Target, a sigma-70 family RNA polymerase sigma factor from Actinomycetes: MESPDELTRLALAARDGRDPWAVEDFVRAVQGDVWRLCAHLGDADRADDLAQDCFVRVLRSLRSFRGDAPVRPWLFTIVRRVVADDIRARQRRRREPVAPAAAV

Starting nanobody (VHH): QVQLQESGGGLVQPGGSLRLSCAASGRTFGTLAMGWFRQAPGKGREFVASIDIVEDTIDYTDSVKGRFTISRDNAKNTMYLQMNNLKPEDTATYYCARIGGTTDLRPEENYPHWGQGTQVTVSS

In silico complex, binder last:
Amino acid sequence: MESPDELTRLALAARDGRDPWAVEDFVRAVQGDVWRLCAHLGDADRADDLAQDCFVRVLRSLRSFRGDAPVRPWLFTIVRRVVADDIRARQRRRREPVAPAAAV
Amino acid sequence: QVQLQESGGGLVQPGGSLRLSCAASGRTFGTLAMGWFRQAPGKGREFVASIDIVEDTIDYTDSVKGRFTISRDNAKNTMYLQMNNLKPEDTATYYCARIGGTTDLRPEENYPHWGQGTQVTVSS
């Protein structure tokens, strides 16, 4: 059985929470891929904001990452969900004539 | 590569106010917490305040509670520290710091990214 790849080892270290540098190393390792996927699935104008939302959700979800499979597919599932949620939220706001200031 | 730049320091009389700013540039996404620290001459760097973006919580060291307010403006990628009722013991170089993960936000060693610092002097 092969060892987990380096990225998966970083994610497990970040999940364990004892070393904040592991979290920073994990984010640095994946931030380009996350941004590119956000731009591809959404658009470039929103990619920075989408990527930030992704990282908030990823870091919350790491607690449940088991590490029995590579982390990259797991990460991209979260990214796809964040972008899909954003698209649906924006489409809903366009259809409401009283899009209040809360659309911030 | 994130870059942090503090501003807004200066000389102020006791009881006065200052507003510090920490502007972030470069790749700014992946920021999950930010903090303010200060270092008086001959002393270690100490925690002042933090914002945990993931848990949406704010923390302050006891000596500044009720006097300092931390906030941020996501549209400008800027964090602020509003400092009211300043006292001579608040004199220090103030640093902003940024972390990409969640952990205990008080120890300075948990922050990989730092600004250059801005001087605050409270003197008659």
């Amino acid at each position: 059985m092969e060892s987990p790849d380096e990225l998966t080892r970083l994610a497990l270290a970040a999940r364990d929470g004892r070393d904040p540098w592991a979290v920073e190393d994990f984010v640095r390792a994946v931030q380009g891929d996350v941004w590119r996927l956000c731009a591809h699935l959404g658009d470039a104008d929103r990619a920075d904001d989408l990527a930030q939302d992704c990282f908030v959700r990823v870091l919350r979800s790491l607690r449940s990452f088991r590490g029995d499979a590579p982390v990259r597919p797991w990460l991209f599932t979260i990214v796809r969900r964040v972008v899909a949620d954003d698209i649906r939220a924006r489409q809903r706001r366009r259809r409401e004539p009283v899009a209040p200031a809360a659309a911030v | 590569q994130v870059q942090l730049q503090e501003s807004g320091g200066g000389l102020v009389q006791p009881g006065g106010s200052l507003r510090l700013s920490c502007a972030a540039s470069g790749r700014t996404f992946g920021t999950l917490a930010m903090g303010w620290f200060r270092q008086a001459p001959g002393k270690g760097r100490e925690f002042v305040a933090s914002i945990d973006i993931v848990e949406d919580t704010i923390d302050y060291t006891d000596s500044v509670k009720g006097r300092f307010t931390i906030s941020r403006d996501n549209a400008k990628n800027t964090m602020y520290l509003q400092m009211n009722n300043l006292k001579p013991e608040d004199t220090a170089t103030y640093y902003c710091a940024r972390i990409g993960g969640t952990t205990d936000l008080r120890p300075e060693e948990n922050y990989p990214h730092w600004g250059q610092g801005t001087q605050v002097t409270v003197s008659s």

The site is largely helical. In the binder's CDR1, F29 lies against target Q31, W35, D48, A51, Q52 and F55. CDR2 meets target R60 and R63, while CDR3 meets target W21 and E24. Numbering is sequential along each chain and follows no antibody scheme.

All structures, and all gains or losses in binding, are computed rather than measured. Each step makes substitutions in the current lead, the best binder so far, and is compared with it.

## Step 1

G100D is expected to reduce affinity. The glycine backbone hydrogen-bonds to target E24, whereas the variant cannot be placed reliably. Repulsion between the two carboxylates is a plausible cause.

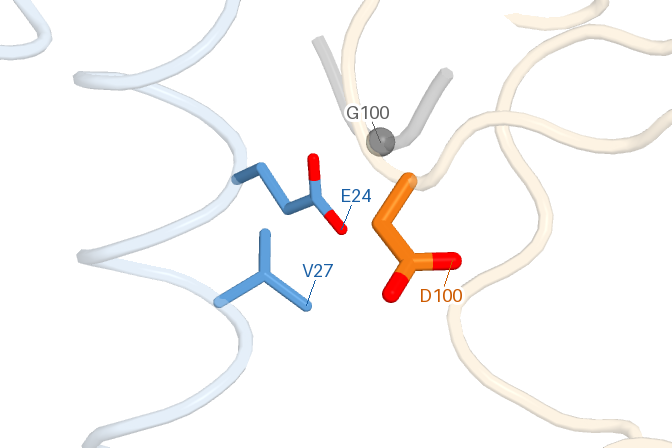
G100D near target E24 and V27, with old side chains gray, new ones orange and target residues blue. In every panel, a dashed line is a polar contact in that particular model; the text goes by what most predictions agree on, which may be fewer bonds.

## Step 2

G30T+G100L is predicted to bind more tightly and becomes the current lead. The glycines' backbone hydrogen bonds to target Q52 and E24 give way to packing: T30 against target V27 and F55, L100 against target E24 and V27. Binder V54 also shifts its packing from target R60 to L59. Covering more nonpolar surface may help, but neither substitution can be credited alone.

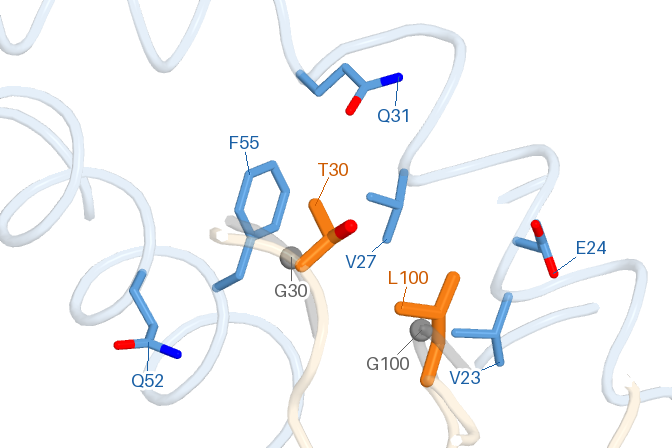
G30T+G100L with target E24, V27, Q52 and F55.

## Step 3

With V54Y+R98H, predicted affinity decreases sharply. In the lead, V54 rests on target L59 and forms a backbone hydrogen bond to target R60, while R98 only grazes target E24. The variant has no dependable pose, perhaps because tyrosine is too large for the valine's place.

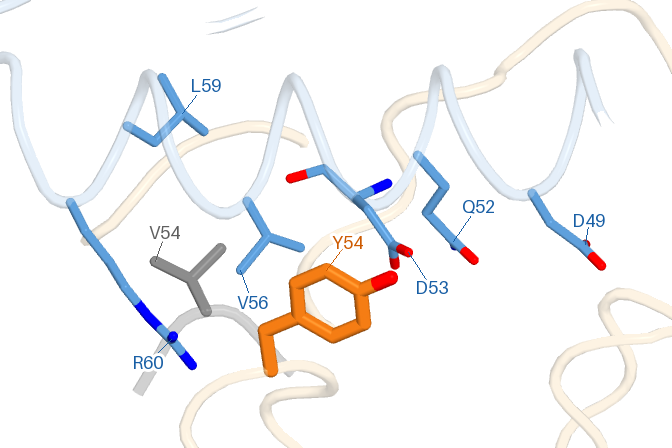
V54Y overlaid on the earlier pose, near target V56, L59 and R60.

## Step 4

R27Y+V54K is expected to be a much weaker binder. No convincing binding mode emerges. Binder R27 only brushes target Q31, so disturbing V54 at target L59 and R60 with a long, charged side chain seems the likelier cause.

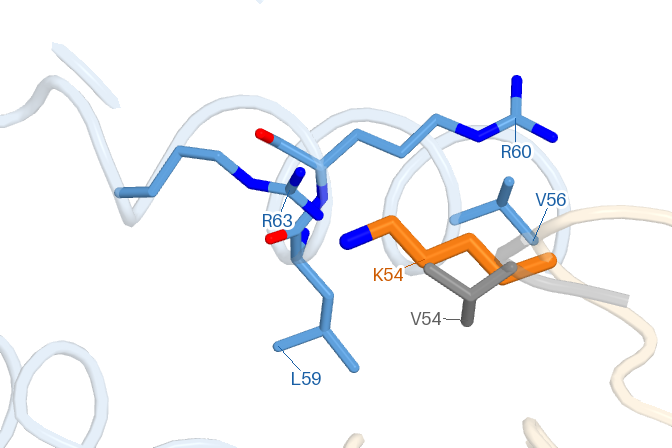
V54K overlaid on the earlier pose, near target L59, R60 and R63.

## Step 5

R27Y+I53Q is predicted to destabilize the complex. Y27 remains peripheral, and binder I99 gains contact with target P20. Q53 keeps the backbone hydrogen bond to target R60 but loses isoleucine's packing against target Q52 and V56, suggesting that this patch prefers an aliphatic partner.

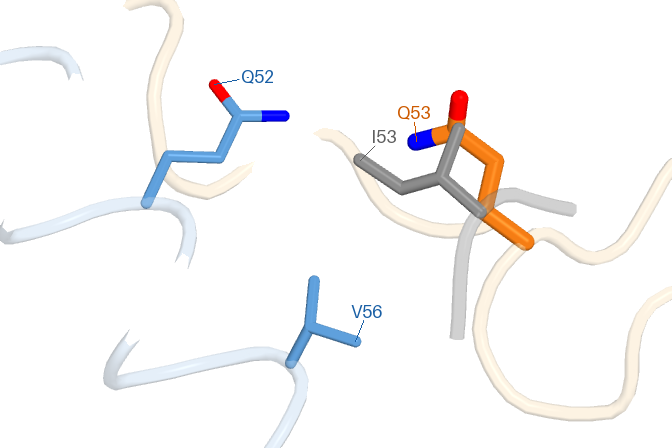
I53Q beside target Q52 and V56.

## Step 6

F29H+I53F is predicted to bind more weakly. The broad contact of F29 around target W35 and that of I53 with target Q52 and V56 give way to an uncertain pose. Either histidine's polarity or the added bulk at 53 could be responsible.

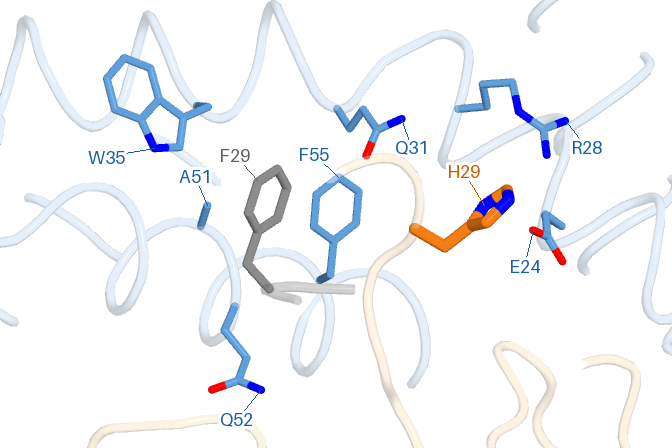
F29H overlaid on the earlier pose, near target W35, Q52 and F55.

## Step 7

L100S+Y111W is expected to enhance affinity greatly, and both substitutions are carried forward. Like leucine, S100 lies against target E24 and V27, but it adds backbone and side-chain hydrogen bonds to E24. A small hydroxyl suits this carboxylate and may explain the gain. Binder position 111 makes no lasting target contact before or after, though an indirect contribution remains possible.

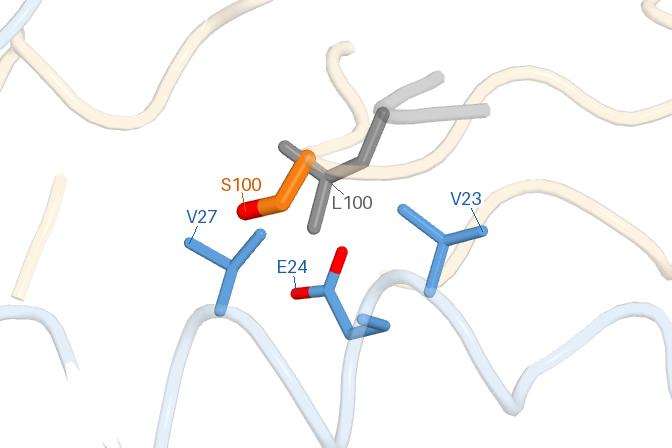
L100S with target V23, E24 and V27.

## Step 8

I99V+T102I leaves predicted affinity essentially unchanged and is not kept. V99 settles against target E24, which I99 only skims, and I102 reaches target L59, where T102 had no stable partner. Extra contact evidently need not improve a design.

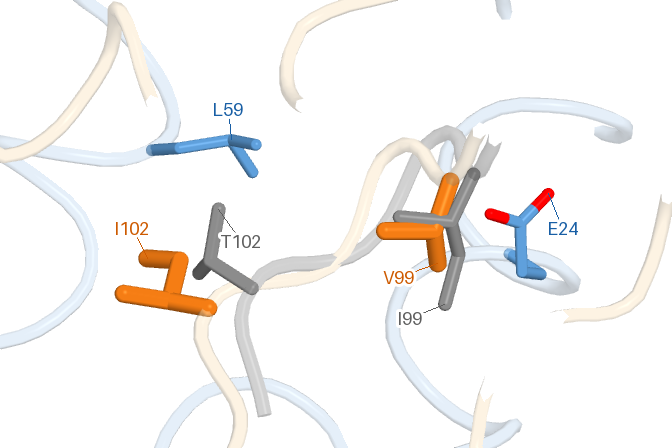
I99V+T102I with target E24 and L59.

## Step 9

F29N+T30K is predicted to destabilize the complex severely. The lead sets F29 against target W35 and F55, and T30 against target V27 and Q31, but the variant cannot be positioned with confidence. A small amide and a charged chain probably match this partly nonpolar surface poorly.

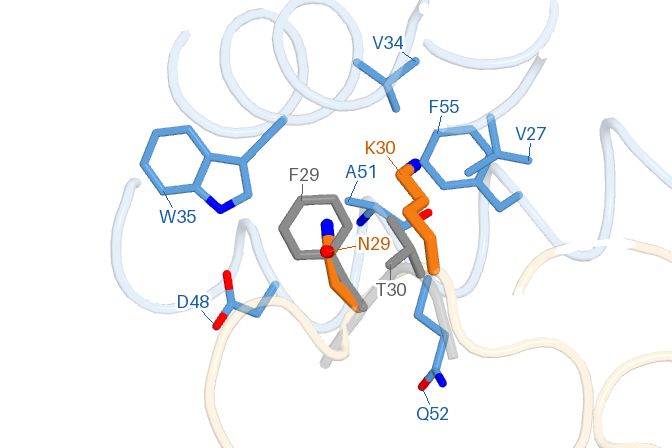
F29N+T30K overlaid on the earlier pose, near target V27, W35 and F55.

## Step 10

F29I+T102W is expected to reduce affinity substantially. I29 retains target W35, D48 and A51 but loses Q31, Q52 and F55. W102 gains packing and a hydrogen bond to the backbone of target L59. Losing the ring's reach may outweigh these additions, although the tryptophan could carry its own cost.

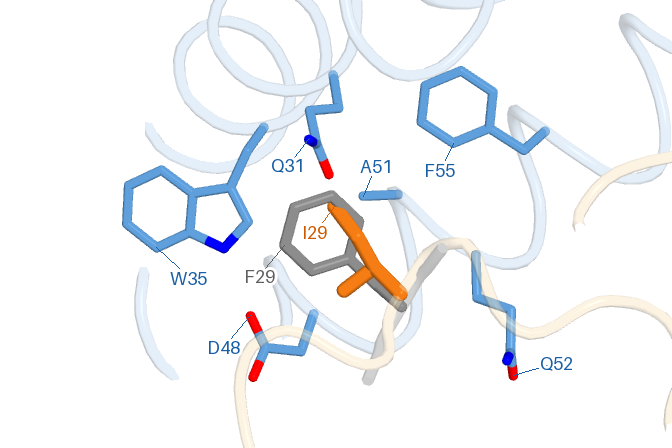
F29I among target Q31, W35, D48, A51, Q52 and F55.

## Step 11

With F29M alone, predicted affinity decreases. Methionine preserves all of phenylalanine's partners except target F55. This isolates the value of F29 and suggests that a flexible hydrophobic chain cannot fully replace a flat ring beside the target's aromatic residues.

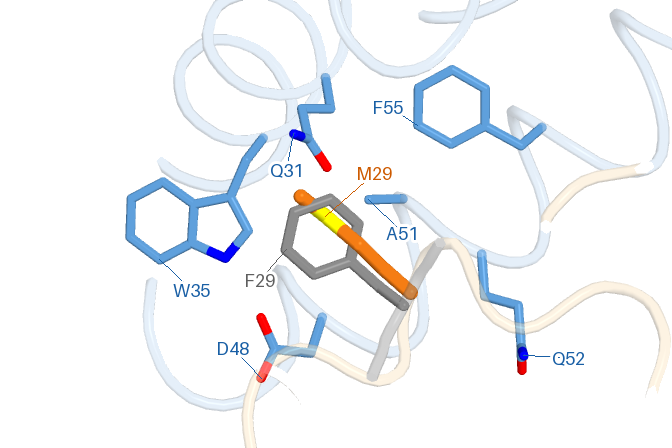
F29M with target W35, Q52 and F55.

## Step 12

E55M is expected to be a stronger binder and becomes the current lead. Glutamate forms a salt bridge with target R63, which methionine hardly touches, so the contacts do not explain the gain. One possibility is that the ion pair does not repay the cost of stripping water from its charges.

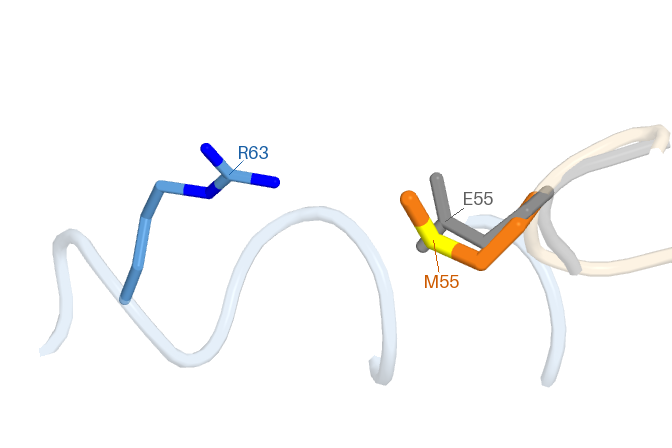
E55M beside target R63.

## Step 13

V54M is predicted to bind far more weakly. Methionine keeps the contact with target L59 and the backbone hydrogen bond to target R60, and adds packing against R60, while binder L32 gains target V56. These contacts do not account for the loss, though a short, branched side chain may fit with less strain.

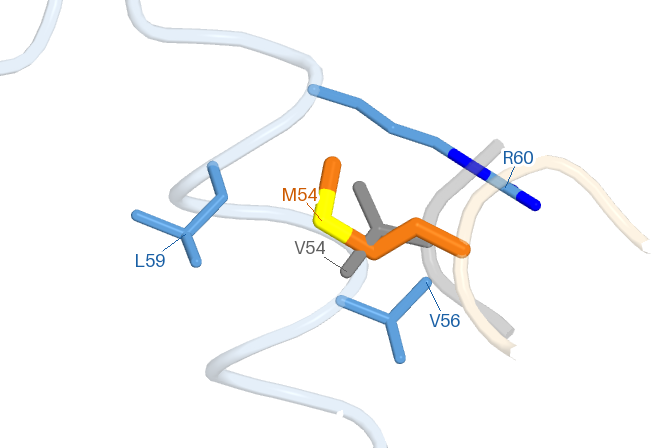
V54M with target V56, L59 and R60.

## Step 14

M55R+H113S is expected to leave affinity about the same, so the lead stands. Light contacts disappear between M55 and target R63, and between H113 and target E24 and R28. Neither binder side chain appears essential.

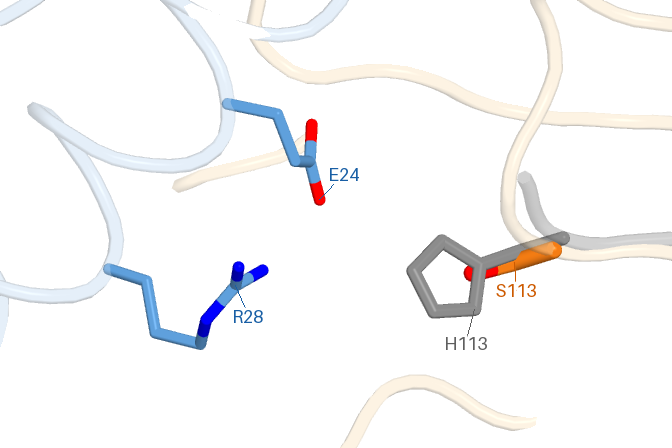
H113S near target E24 and R28.

## Step 15

For F29H+D56W, predicted affinity decreases steeply. The pair alters both the phenyl ring lying against target W35 and F55 and an aspartate at the fringe of target R60, leaving no trustworthy pose. Losing F29 probably contributes, and the bulky tryptophan may too.

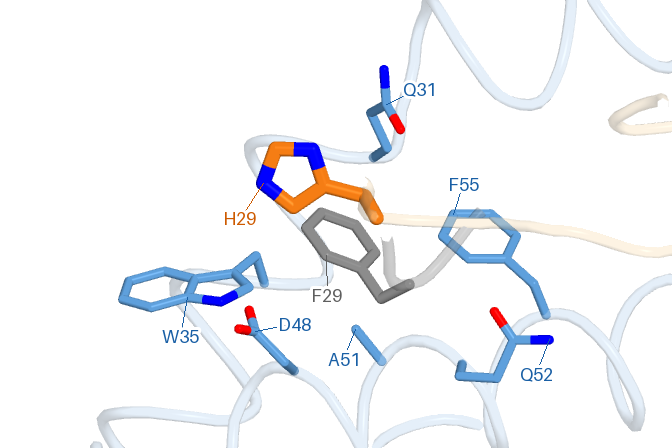
F29H among target Q31, W35 and F55.

## Step 16

T103S is expected to be a weaker binder. Threonine nestles against G17 and P20 in a target loop. Serine stays against G17 and hydrogen-bonds to its backbone but loses P20, suggesting that threonine's methyl group is worth more here than the new bond.

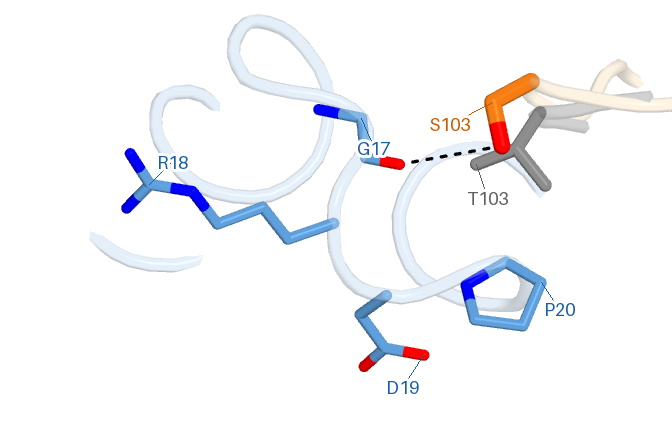
T103S beside target G17, R18, D19 and P20.

## Step 17

F29Q+T30L is predicted to destabilize the complex markedly. Q29 holds none of phenylalanine's contacts, and L30 meets target Q52 and F55 where threonine met V27, Q31 and F55. The binder shifts: M55 gains target R63, but L32 leaves target F55 and S100 loses its hydrogen bonds to target E24. CDR1 thus seems to help position the other loops.

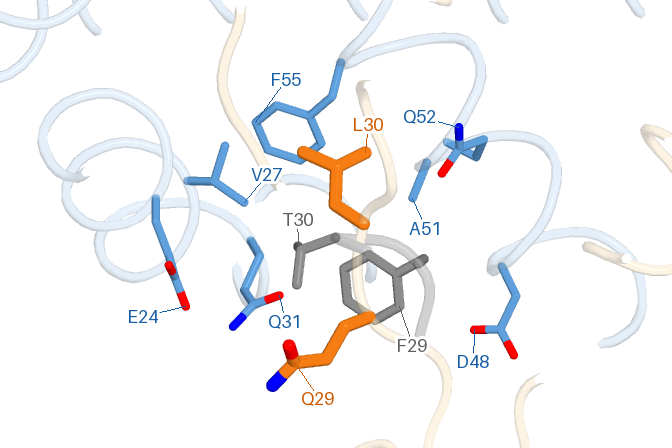
F29Q+T30L with target E24, V27, Q31, Q52 and F55.

## Step 18

R98N+S100K is expected to reduce affinity greatly. Neither new residue engages the target steadily. Since R98 was only marginally in contact with target E24, the likelier cause is the loss of serine's hydrogen bonds to E24 and its packing against target V27.

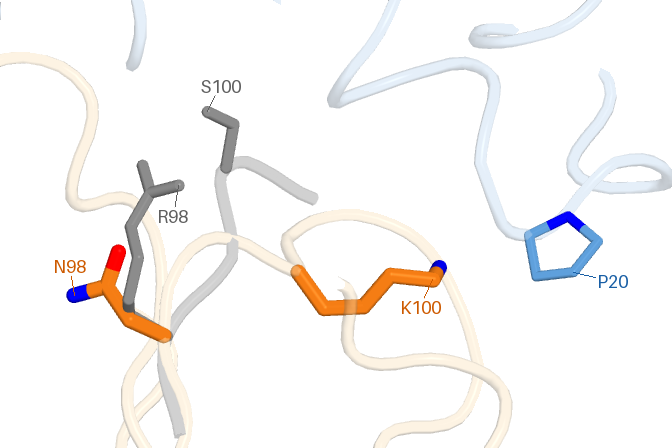
R98N+S100K near target P20, with the old binder overlaid on the new pose.

## Step 19

I99Y is predicted to bind much more weakly. Tyrosine lies against target P20 and E24, whereas isoleucine only grazes E24. The contacts leave the loss unexplained, although a large ring might strain the loop next to binder S100.

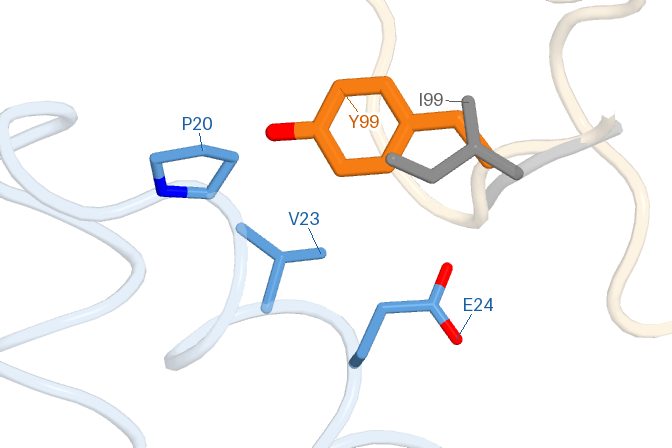
I99Y with target P20, V23 and E24.

## The final design

The best design overall: QVQLQESGGGLVQPGGSLRLSCAASGRTFTTLAMGWFRQAPGKGREFVASIDIVMDTIDYTDSVKGRFTISRDNAKNTMYLQMNNLKPEDTATYYCARISGTTDLRPEENWPHWGQGTQVTVSS

It carries G30T+E55M+G100S+Y111W relative to the start, has a confidently modelled interface, and is predicted to bind far more tightly than the starting nanobody.

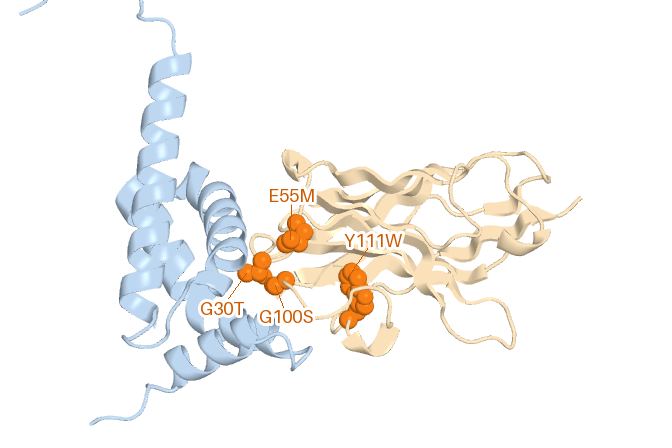
The final complex, with the target pale blue, the binder pale orange and side chains that differ from the start as orange spheres.

In CDR1, the predictions favor phenylalanine at 29, spanning the target surface around W35 and F55; every variant that replaces it fares worse. Beside it, binder T30 and L32 cover target V27, Q31, F55 and L59. In CDR2, they favor the branched aliphatic residues I53 and V54, which pack against target Q52, V56 and L59 while their backbones hydrogen-bond to target R60.

In CDR3, they favor a small hydrogen-bond donor at 100 facing target E24, with the caveat that serine arrives together with W111. Threonine is preferred to serine at 103, against target G17 and P20. Binder T102 hydrogen-bonds to the backbone of target P20, and binder P112 rests on target W21 and E24.

The salt bridge to target R63 appears dispensable, with methionine preferred to glutamate at binder position 55. The predictions argue against longer side chains at 54 and tyrosine at 99 and, partly on the evidence of paired substitutions, against charge at 100 and glutamine or phenylalanine at 53.